# Side-chain substitutions in a minibinder against Stage V sporulation protein S

The starting design was a helical minibinder of 76 residues, modelled against a helix of Stage V sporulation protein S and the strands beside it.

Target sequence: MEVLKVSAKSQPKSVAGAIAAVLREKGAVEVQAVGAGAVKQSVKSIAIARGYVAPNGIDLVCIPAFSKIAIEDEERTAIKFQLESR

Starting binder sequence: SAEAAVKEFFRLLARVKEAEEVAYLVIRLASQLSDKQLIEARPIFEREQAEFYKRHPPGSRLGQISDQSYEALFGQ

The predicted pose of the binder on its target:
Amino acid sequence: MEVLKVSAKSQPKSVAGAIAAVLREKGAVEVQAVGAGAVKQSVKSIAIARGYVAPNGIDLVCIPAFSKIAIEDEERTAIKFQLESR
Amino acid sequence: SAEAAVKEFFRLLARVKEAEEVAYLVIRLASQLSDKQLIEARPIFEREQAEFYKRHPPGSRLGQISDQSYEALFGQ
């Protein structure tokens, strides 16, 4: 599973391009966001990516959940967005 | 406003039955607020969470869910 980490500083259009590329190639991608800013940027990126892949016949769906991830050997609570082609 | 959004978050949280609803509420809260409002939201969330604990103590299901939400939003 390809994993994309998003930050509060991430550019939504750039992240959306990465999402679209992985979906076209692999059919699924997980986005991880730690903190409210990263969550906000992730949602924007996903919305843009959905429009980006629609002409390819890809119906992007998103399943959000809480996740624990390791950052610098510490466990952090994150939101993960499981993105798939439907 | 940040205050209104946080109060609504806790109102909805008190009625949550499924874990995926919590992730949705966290995402909704983060998405409703401007970057400036997100900075303001941390102390507001902490204040409202303290009030929430009076009915849903730390260690209870809803208390734990509020902790998880705080960590996902502000646990940097």
């Amino acid at each position: 599973m390809e994993v994309l980490k998003v930050s509060a500083k991430s550019q939504p259009k750039s992240v959306a391009g990465a999402i679209a590329a992985v979906l076209r190639e692999k059919g699924a991608v997980e986005v991880q966001a730690v903190g409210a800013g990263a969550v906000k940027q992730s949602v924007k990126s996903i919305a843009i990516a959905r429009g980006y892949v629609a002409p390819n016949g890809i119906d992007l769906v998103c399943i959000p959940a809480f996740s624990k991830i390791a950052i610098e050997d510490e466990e952090r609570t994150a939101i993960k967005f499981q993105l798939e082609s439907r | 406003s940040a205050e209104a959004a946080v109060k609504e978050f806790f109102r909805l949280l008190a009625r949550v039955k499924e874990a995926e609803e919590v992730a949705y509420l966290v995402i909704r809260l983060a998405s409703q607020l401007s970057d400036k409002q997100l900075i303001e939201a941390r102390p507001i969330f902490e204040r409202e969470q303290a009030e929430f604990y009076k009915r849903h103590p730390p260690g209870s299901r809803l208390g734990q869910i509020s902790d998880q939400s705080y960590e996902a939003l502000f646990g940097q």

Binder helix 2 covered a largely hydrophobic surface. Its Val22, Ala23 and Val26 gathered around target Phe66, while Ile27 lay against target Val39, Pro64, Ile79 and Phe81, and Ala30 met target Ala36 and Val39. Target Lys40 formed a hydrogen bond with the backbone of binder Leu33 and a salt bridge with binder Asp35. On binder helix 4, Ala72 and Leu73 made backbone hydrogen bonds to target Gly35 and Ala36, at the start of the target helix.

All structures and effects on binding were computed rather than measured. Each design was made from, and compared with, the best one so far, called the baseline.

## 1. Asp35Arg

With Asp35Arg in binder helix 3, predicted binding was far weaker. Aspartate had paired with the positive charge of target Lys40, whereas the arginine variant could not be placed reliably on the target. Replacing a salt bridge with two like charges probably destabilized this edge of the interface.

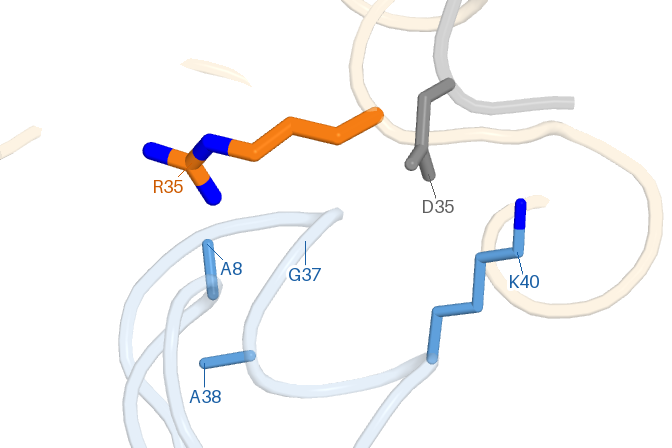
Asp35Arg overlaid on the earlier pose near target Gly37, Ala38 and Lys40, with the old side chain in gray, the new one in orange and target residues in blue. These views use one predicted model apiece and draw its polar contacts as dashes; the description keeps to bonds found in a majority of the models.

## 2. Leu73Thr

The Leu73Thr design ranked lower than the baseline. This helix 4 position kept its backbone hydrogen bond to target Ala36 but no longer packed against that residue, and binder Ala23 lost contact with target Phe66. Threonine, shorter and more polar, appeared to be a poor replacement for leucine's hydrophobic surface.

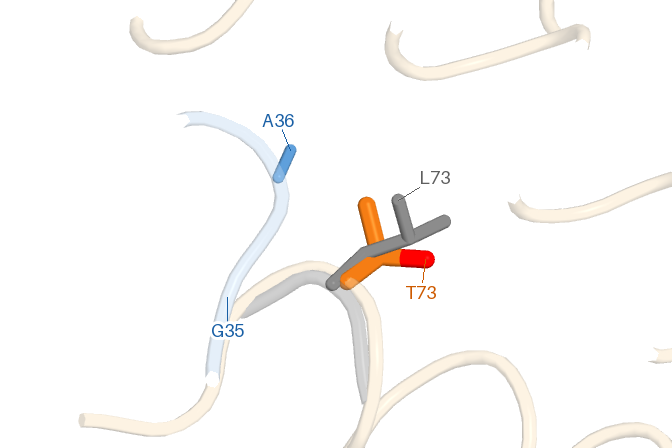
Leu73Thr beside target Gly35 and Ala36.

## 3. Ala72Gln

The design carrying Ala72Gln was predicted to bind much more weakly. Alanine had fitted against target Phe66 and Ile79 while its backbone bonded to target Gly35. No dependable bound arrangement emerged with glutamine, suggesting that this close approach of helix 4 could not accommodate a long polar side chain.

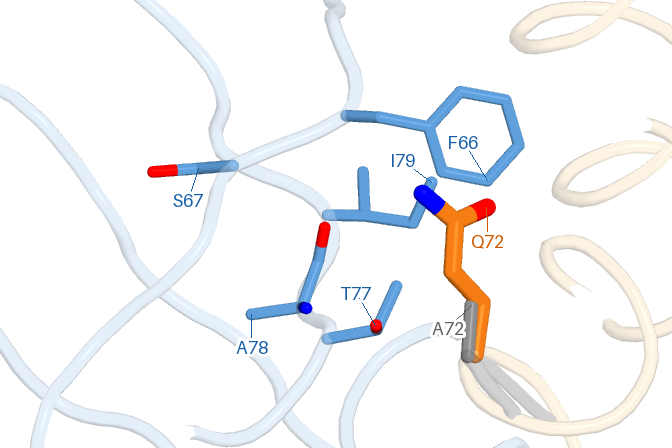
Ala72Gln superimposed on the earlier pose, with target Phe66, Thr77, Ala78 and Ile79.

## 4. Glu20Gln

Glu20Gln, in binder helix 2, was expected to help binding. Glutamate had made no consistent contact with the target, and glutamine only grazed target Ile63 and Pro64. A neutral amide may be easier than a carboxylate to bring near these nonpolar residues, and it can also donate hydrogen bonds. This design became the baseline.

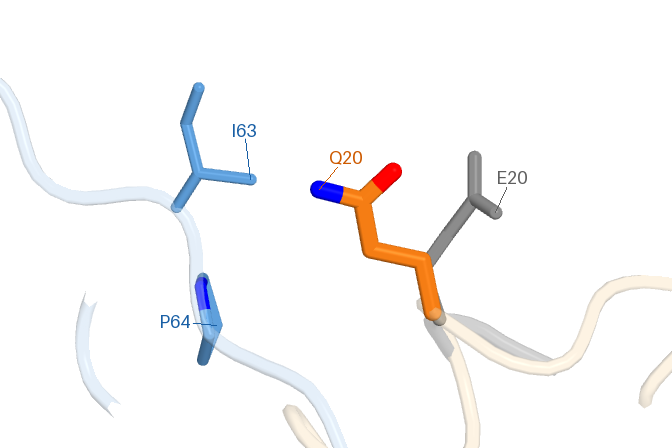
Glu20Gln near target Ile63 and Pro64.

## 5. Leu33Tyr and Leu38Phe

Together, Leu33Tyr and Leu38Phe made predicted binding much weaker. Tyr33, in the binder loop after helix 2, kept the backbone bond to target Lys40. In helix 3, Leu38 had rested against target Ala36 and Lys40, but phenylalanine retained only Ala36. Binder Ala23 also lost contact with target Phe66. The rings may have crowded this corner of the binder, although their separate effects could not be resolved.

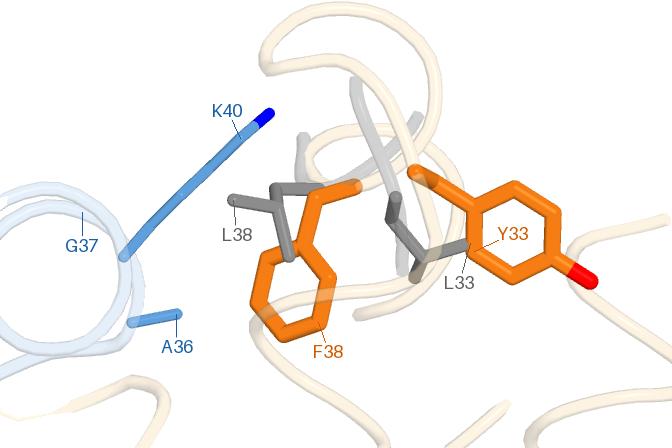
Leu33Tyr and Leu38Phe with target Ala36, Gly37 and Lys40.

## 6. Leu73Tyr

Leu73Tyr ranked far below the baseline. Leucine had both packed against target Ala36 and bonded to its backbone, while the tyrosine variant had no well-defined position on the target. A large, rigid ring was probably hard to fit here. Taken with the threonine result, this suggested a need for leucine's particular size and nonpolar character.

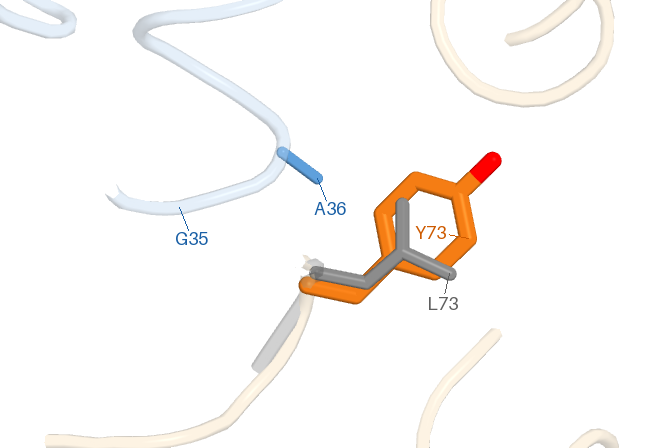
Leu73Tyr next to target Gly35 and Ala36.

## 7. Leu38Val and Gln68Lys

The combination of Leu38Val and Gln68Lys was expected to hurt binding. The shorter valine still touched target Ala36 but gave up leucine's contact with target Lys40. In binder helix 4, lysine lay against target Phe66 as glutamine had. Either the reduced packing or the added charge could have been responsible.

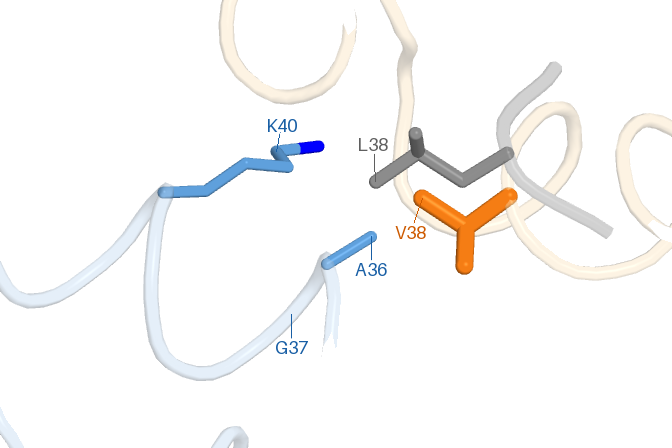
Leu38Val with target Ala36, Gly37 and Lys40.

## 8. Leu73Ile

Predicted binding was weaker with Leu73Ile. As with threonine, the backbone bond to target Ala36 survived while the packing against it disappeared, as did the contact between binder Ala23 and target Phe66. Isoleucine matches leucine in size and is similarly hydrophobic, so shape was the likelier cause. Both isoleucine and threonine branch next to the backbone, which tends to suit helices less well.

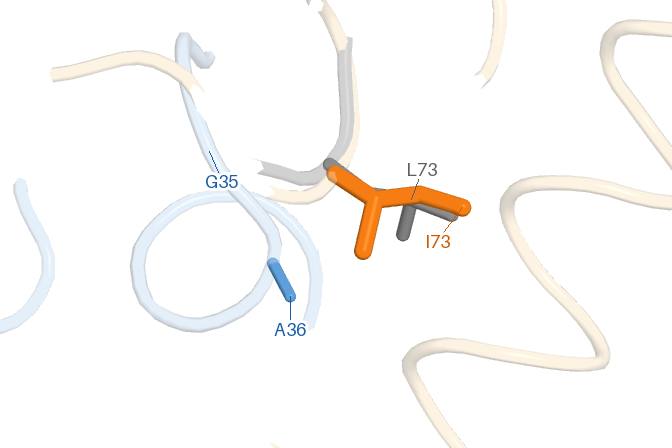
Leu73Ile alongside target Gly35 and Ala36.

## 9. Gln68Met and Leu73Ile

A design with Gln68Met and Leu73Ile ranked about level with the baseline and was not carried forward. The contact losses seen with Leu73Ile alone recurred. Methionine preserved glutamine's packing against target Phe66, and binder Glu71 gained a hydrogen bond to target Thr77. Since Leu73Ile alone had ranked lower, methionine apparently offset its cost, perhaps because a flexible nonpolar chain suits an aromatic ring.

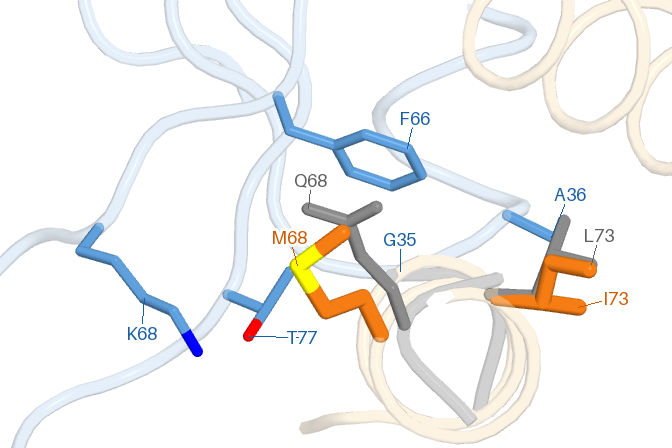
Binder substitutions Gln68Met and Leu73Ile with target Gly35, Ala36, Phe66 and Thr77.

## 10. Gln68Lys

With Gln68Lys alone, the binder was predicted to bind more weakly. Both side chains packed against target Phe66, so the contacts did not explain the difference. A positive charge may be less welcome here than neutral glutamine or methionine, and it could have accounted for the decline in design 7.

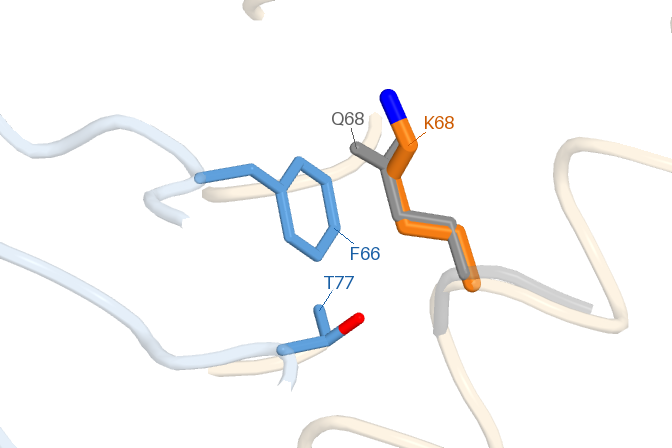
Gln68Lys near target Phe66 and Thr77.

## 11. Ser31Leu and Leu38Thr

The design combining Ser31Leu and Leu38Thr was predicted to bind more tightly. In binder helix 2, serine had scarcely reached target Val43, whereas leucine packed against both Val43 and Lys40. Threonine kept only a light touch on target Ala36, where Leu38 had packed against Ala36 and Lys40, and binder Ala23 lost contact with target Phe66. The added hydrophobic coverage at position 31 plausibly outweighed these losses, but neither substitution was tested alone. Both entered the baseline.

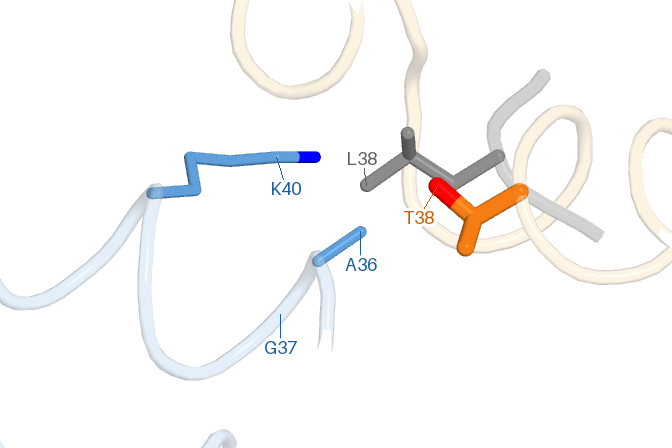
Leu38Thr beside target Ala36, Gly37 and Lys40.

## 12. Ser69Met

Ser69Met, in binder helix 4, was expected to hurt binding severely. Methionine made only the same glancing contact with target Phe66 as serine, while neighboring binder Gln68 stopped packing against that ring. The extra bulk may have disturbed the seating of the helix without covering more of the target.

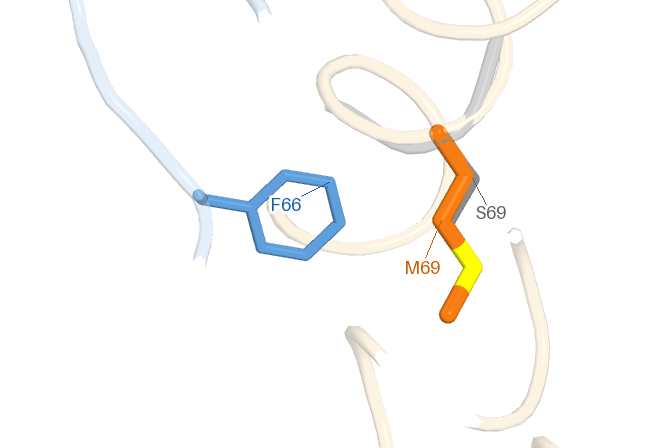
Ser69Met with target Phe66.

## 13. Leu33Glu

The Leu33Glu design ranked far lower. The loop's backbone hydrogen bond to target Lys40 was lost, glutamate found no lasting contact in its place, and binder Glu71 no longer packed against target Thr77. Leucine may have helped hold the loop in shape, a role that a charged side chain would fill poorly.

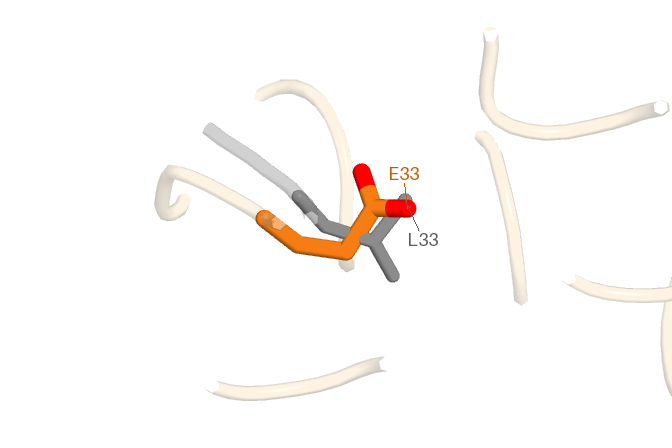
Leu33Glu with the old binder overlaid on the new pose and no target residue near enough to be drawn.

## 14. Ala72Glu

Predicted binding was much weaker with Ala72Glu. Glutamate kept alanine's contacts, added a hydrogen bond to the backbone of target Gly35 and reached target Ala78. Binder Glu71 also gained a salt bridge to target Arg76, although binder Gln68 lost its packing against target Phe66. The new contacts apparently did not repay the cost of putting a long charged group in a tight nonpolar site, consistent with the glutamine result.

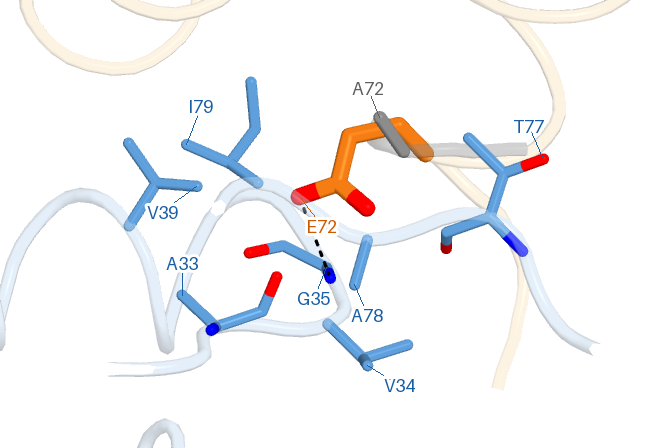
Ala72Glu among target Val34, Gly35, Val39, Ala78 and Ile79.

## 15. Gly75Trp

Gly75Trp, in the binder's C-terminal tail, ranked below the baseline. Glycine had only brushed target Val34 and Gly35, while tryptophan packed against target Val34 and Arg76. This added contact did not explain the decline. One possibility is that the tail benefited from backbone conformations most accessible to glycine.

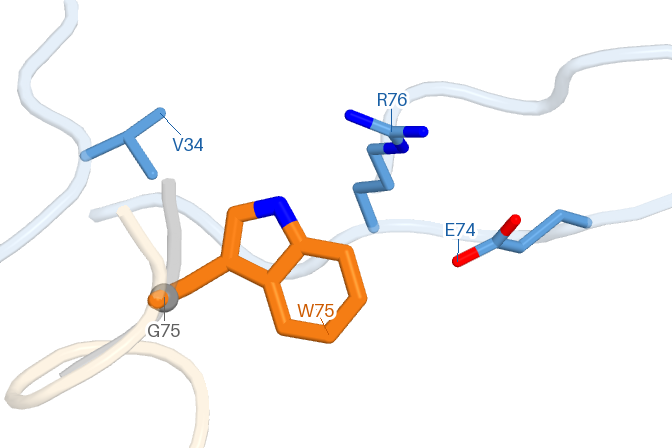
Gly75Trp near target Val34, Glu74 and Arg76.

## 16. Tyr24Trp

The Tyr24Trp design was predicted to bind far more weakly. In the baseline, this helix 2 tyrosine lay against target Pro64, a common pairing of an aromatic ring with proline. With tryptophan, the binder's placement became uncertain. The larger indole may not have fitted, or the tyrosine hydroxyl may have mattered.

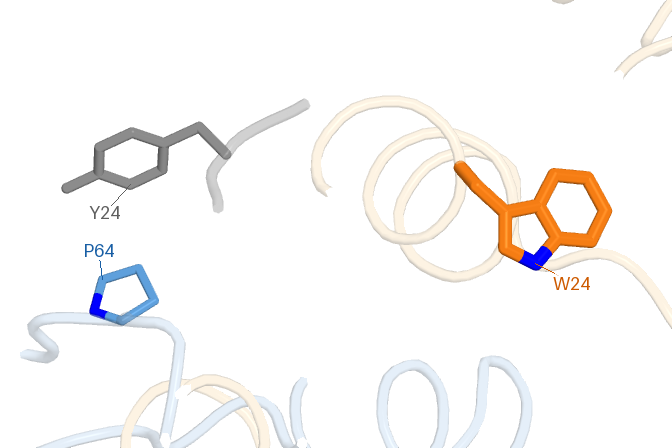
Tyr24Trp laid over the earlier pose beside target Pro64.

## 17. Val22Gly

Predicted binding was stronger with Val22Gly in binder helix 2. Valine's packing against target Phe66 dwindled to a marginal contact, but adjacent binder Ala23 regained its contact with the ring. Although glycine usually destabilizes helices, removing the branched side chain may have let this one settle better against the target. The substitution was carried into the baseline.

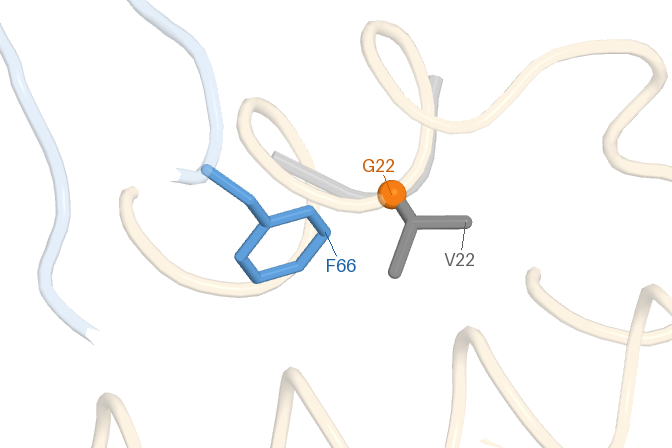
Val22Gly next to target Phe66.

## 18. Leu31Lys

Leu31Lys was expected to hurt binding. Lysine retained leucine's contact with target Val43 but not with target Lys40. Elsewhere, binder Leu73 recovered packing against target Ala36, and binder Glu71 lost a hydrogen bond to target Thr77. Repulsion from Lys40 and a less hydrophobic side chain were plausible causes.

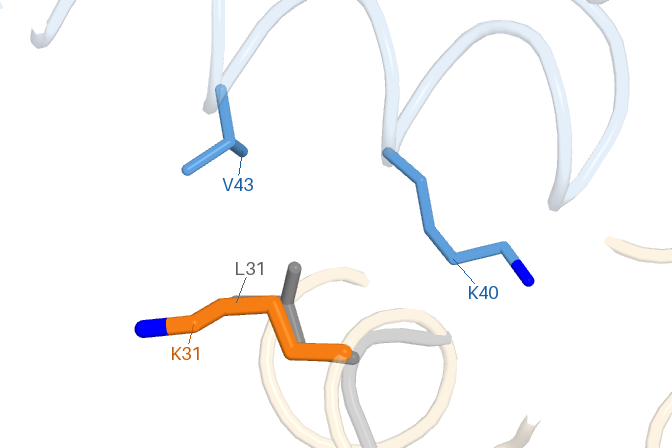
Leu31Lys with target Lys40 and Val43.

## The final design and what the target favors

Design 17 was the best overall. It carried Glu20Gln, Val22Gly, Ser31Leu and Leu38Thr, ranked far higher than the start and had a confidently predicted interface.

Final binder sequence: SAEAAVKEFFRLLARVKEAQEGAYLVIRLALQLSDKQTIEARPIFEREQAEFYKRHPPGSRLGQISDQSYEALFGQ

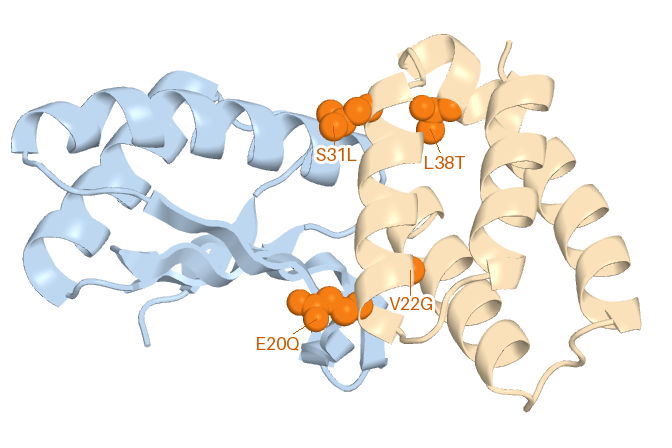
The final complex, with the target in pale blue, the binder in pale orange and the side chains that differ from the start as orange spheres.

The predictions favored a hydrophobic helix face over the target's strands and adjoining helix. Binder Ala23, Val26, Ile27 and Ala30, which were never varied, covered the patch around target Val39, Phe66, Ile79 and Phe81. Beside this core, glycine was preferred to valine at binder position 22, and tyrosine to tryptophan at 24. Position 20 favored neutral glutamine, which in the final model hydrogen-bonded to the backbone of target Pro64.

Around target Lys40, the favored binder residues were an acidic Asp35 for the salt bridge, Leu33 in the hydrogen-bonding loop and a nonpolar Leu31, introduced together with Thr38, that also covered target Val43. At target Gly35 and Ala36, the predictions favored backbone hydrogen bonds from a small Ala72 and from Leu73, with glutamine or possibly methionine at binder position 68 against target Phe66.

The predictions disfavored positive charge at binder positions 31, 35 and 68, glutamate at 33, and aromatic rings at 33 and 38 together. They also disfavored long polar side chains at 72, β-branched residues or tyrosine at 73, and added bulk at 69 or 75. Extra contacts did not reliably strengthen predicted binding, which appeared to depend more on each side chain having a size, shape and charge suited to its site.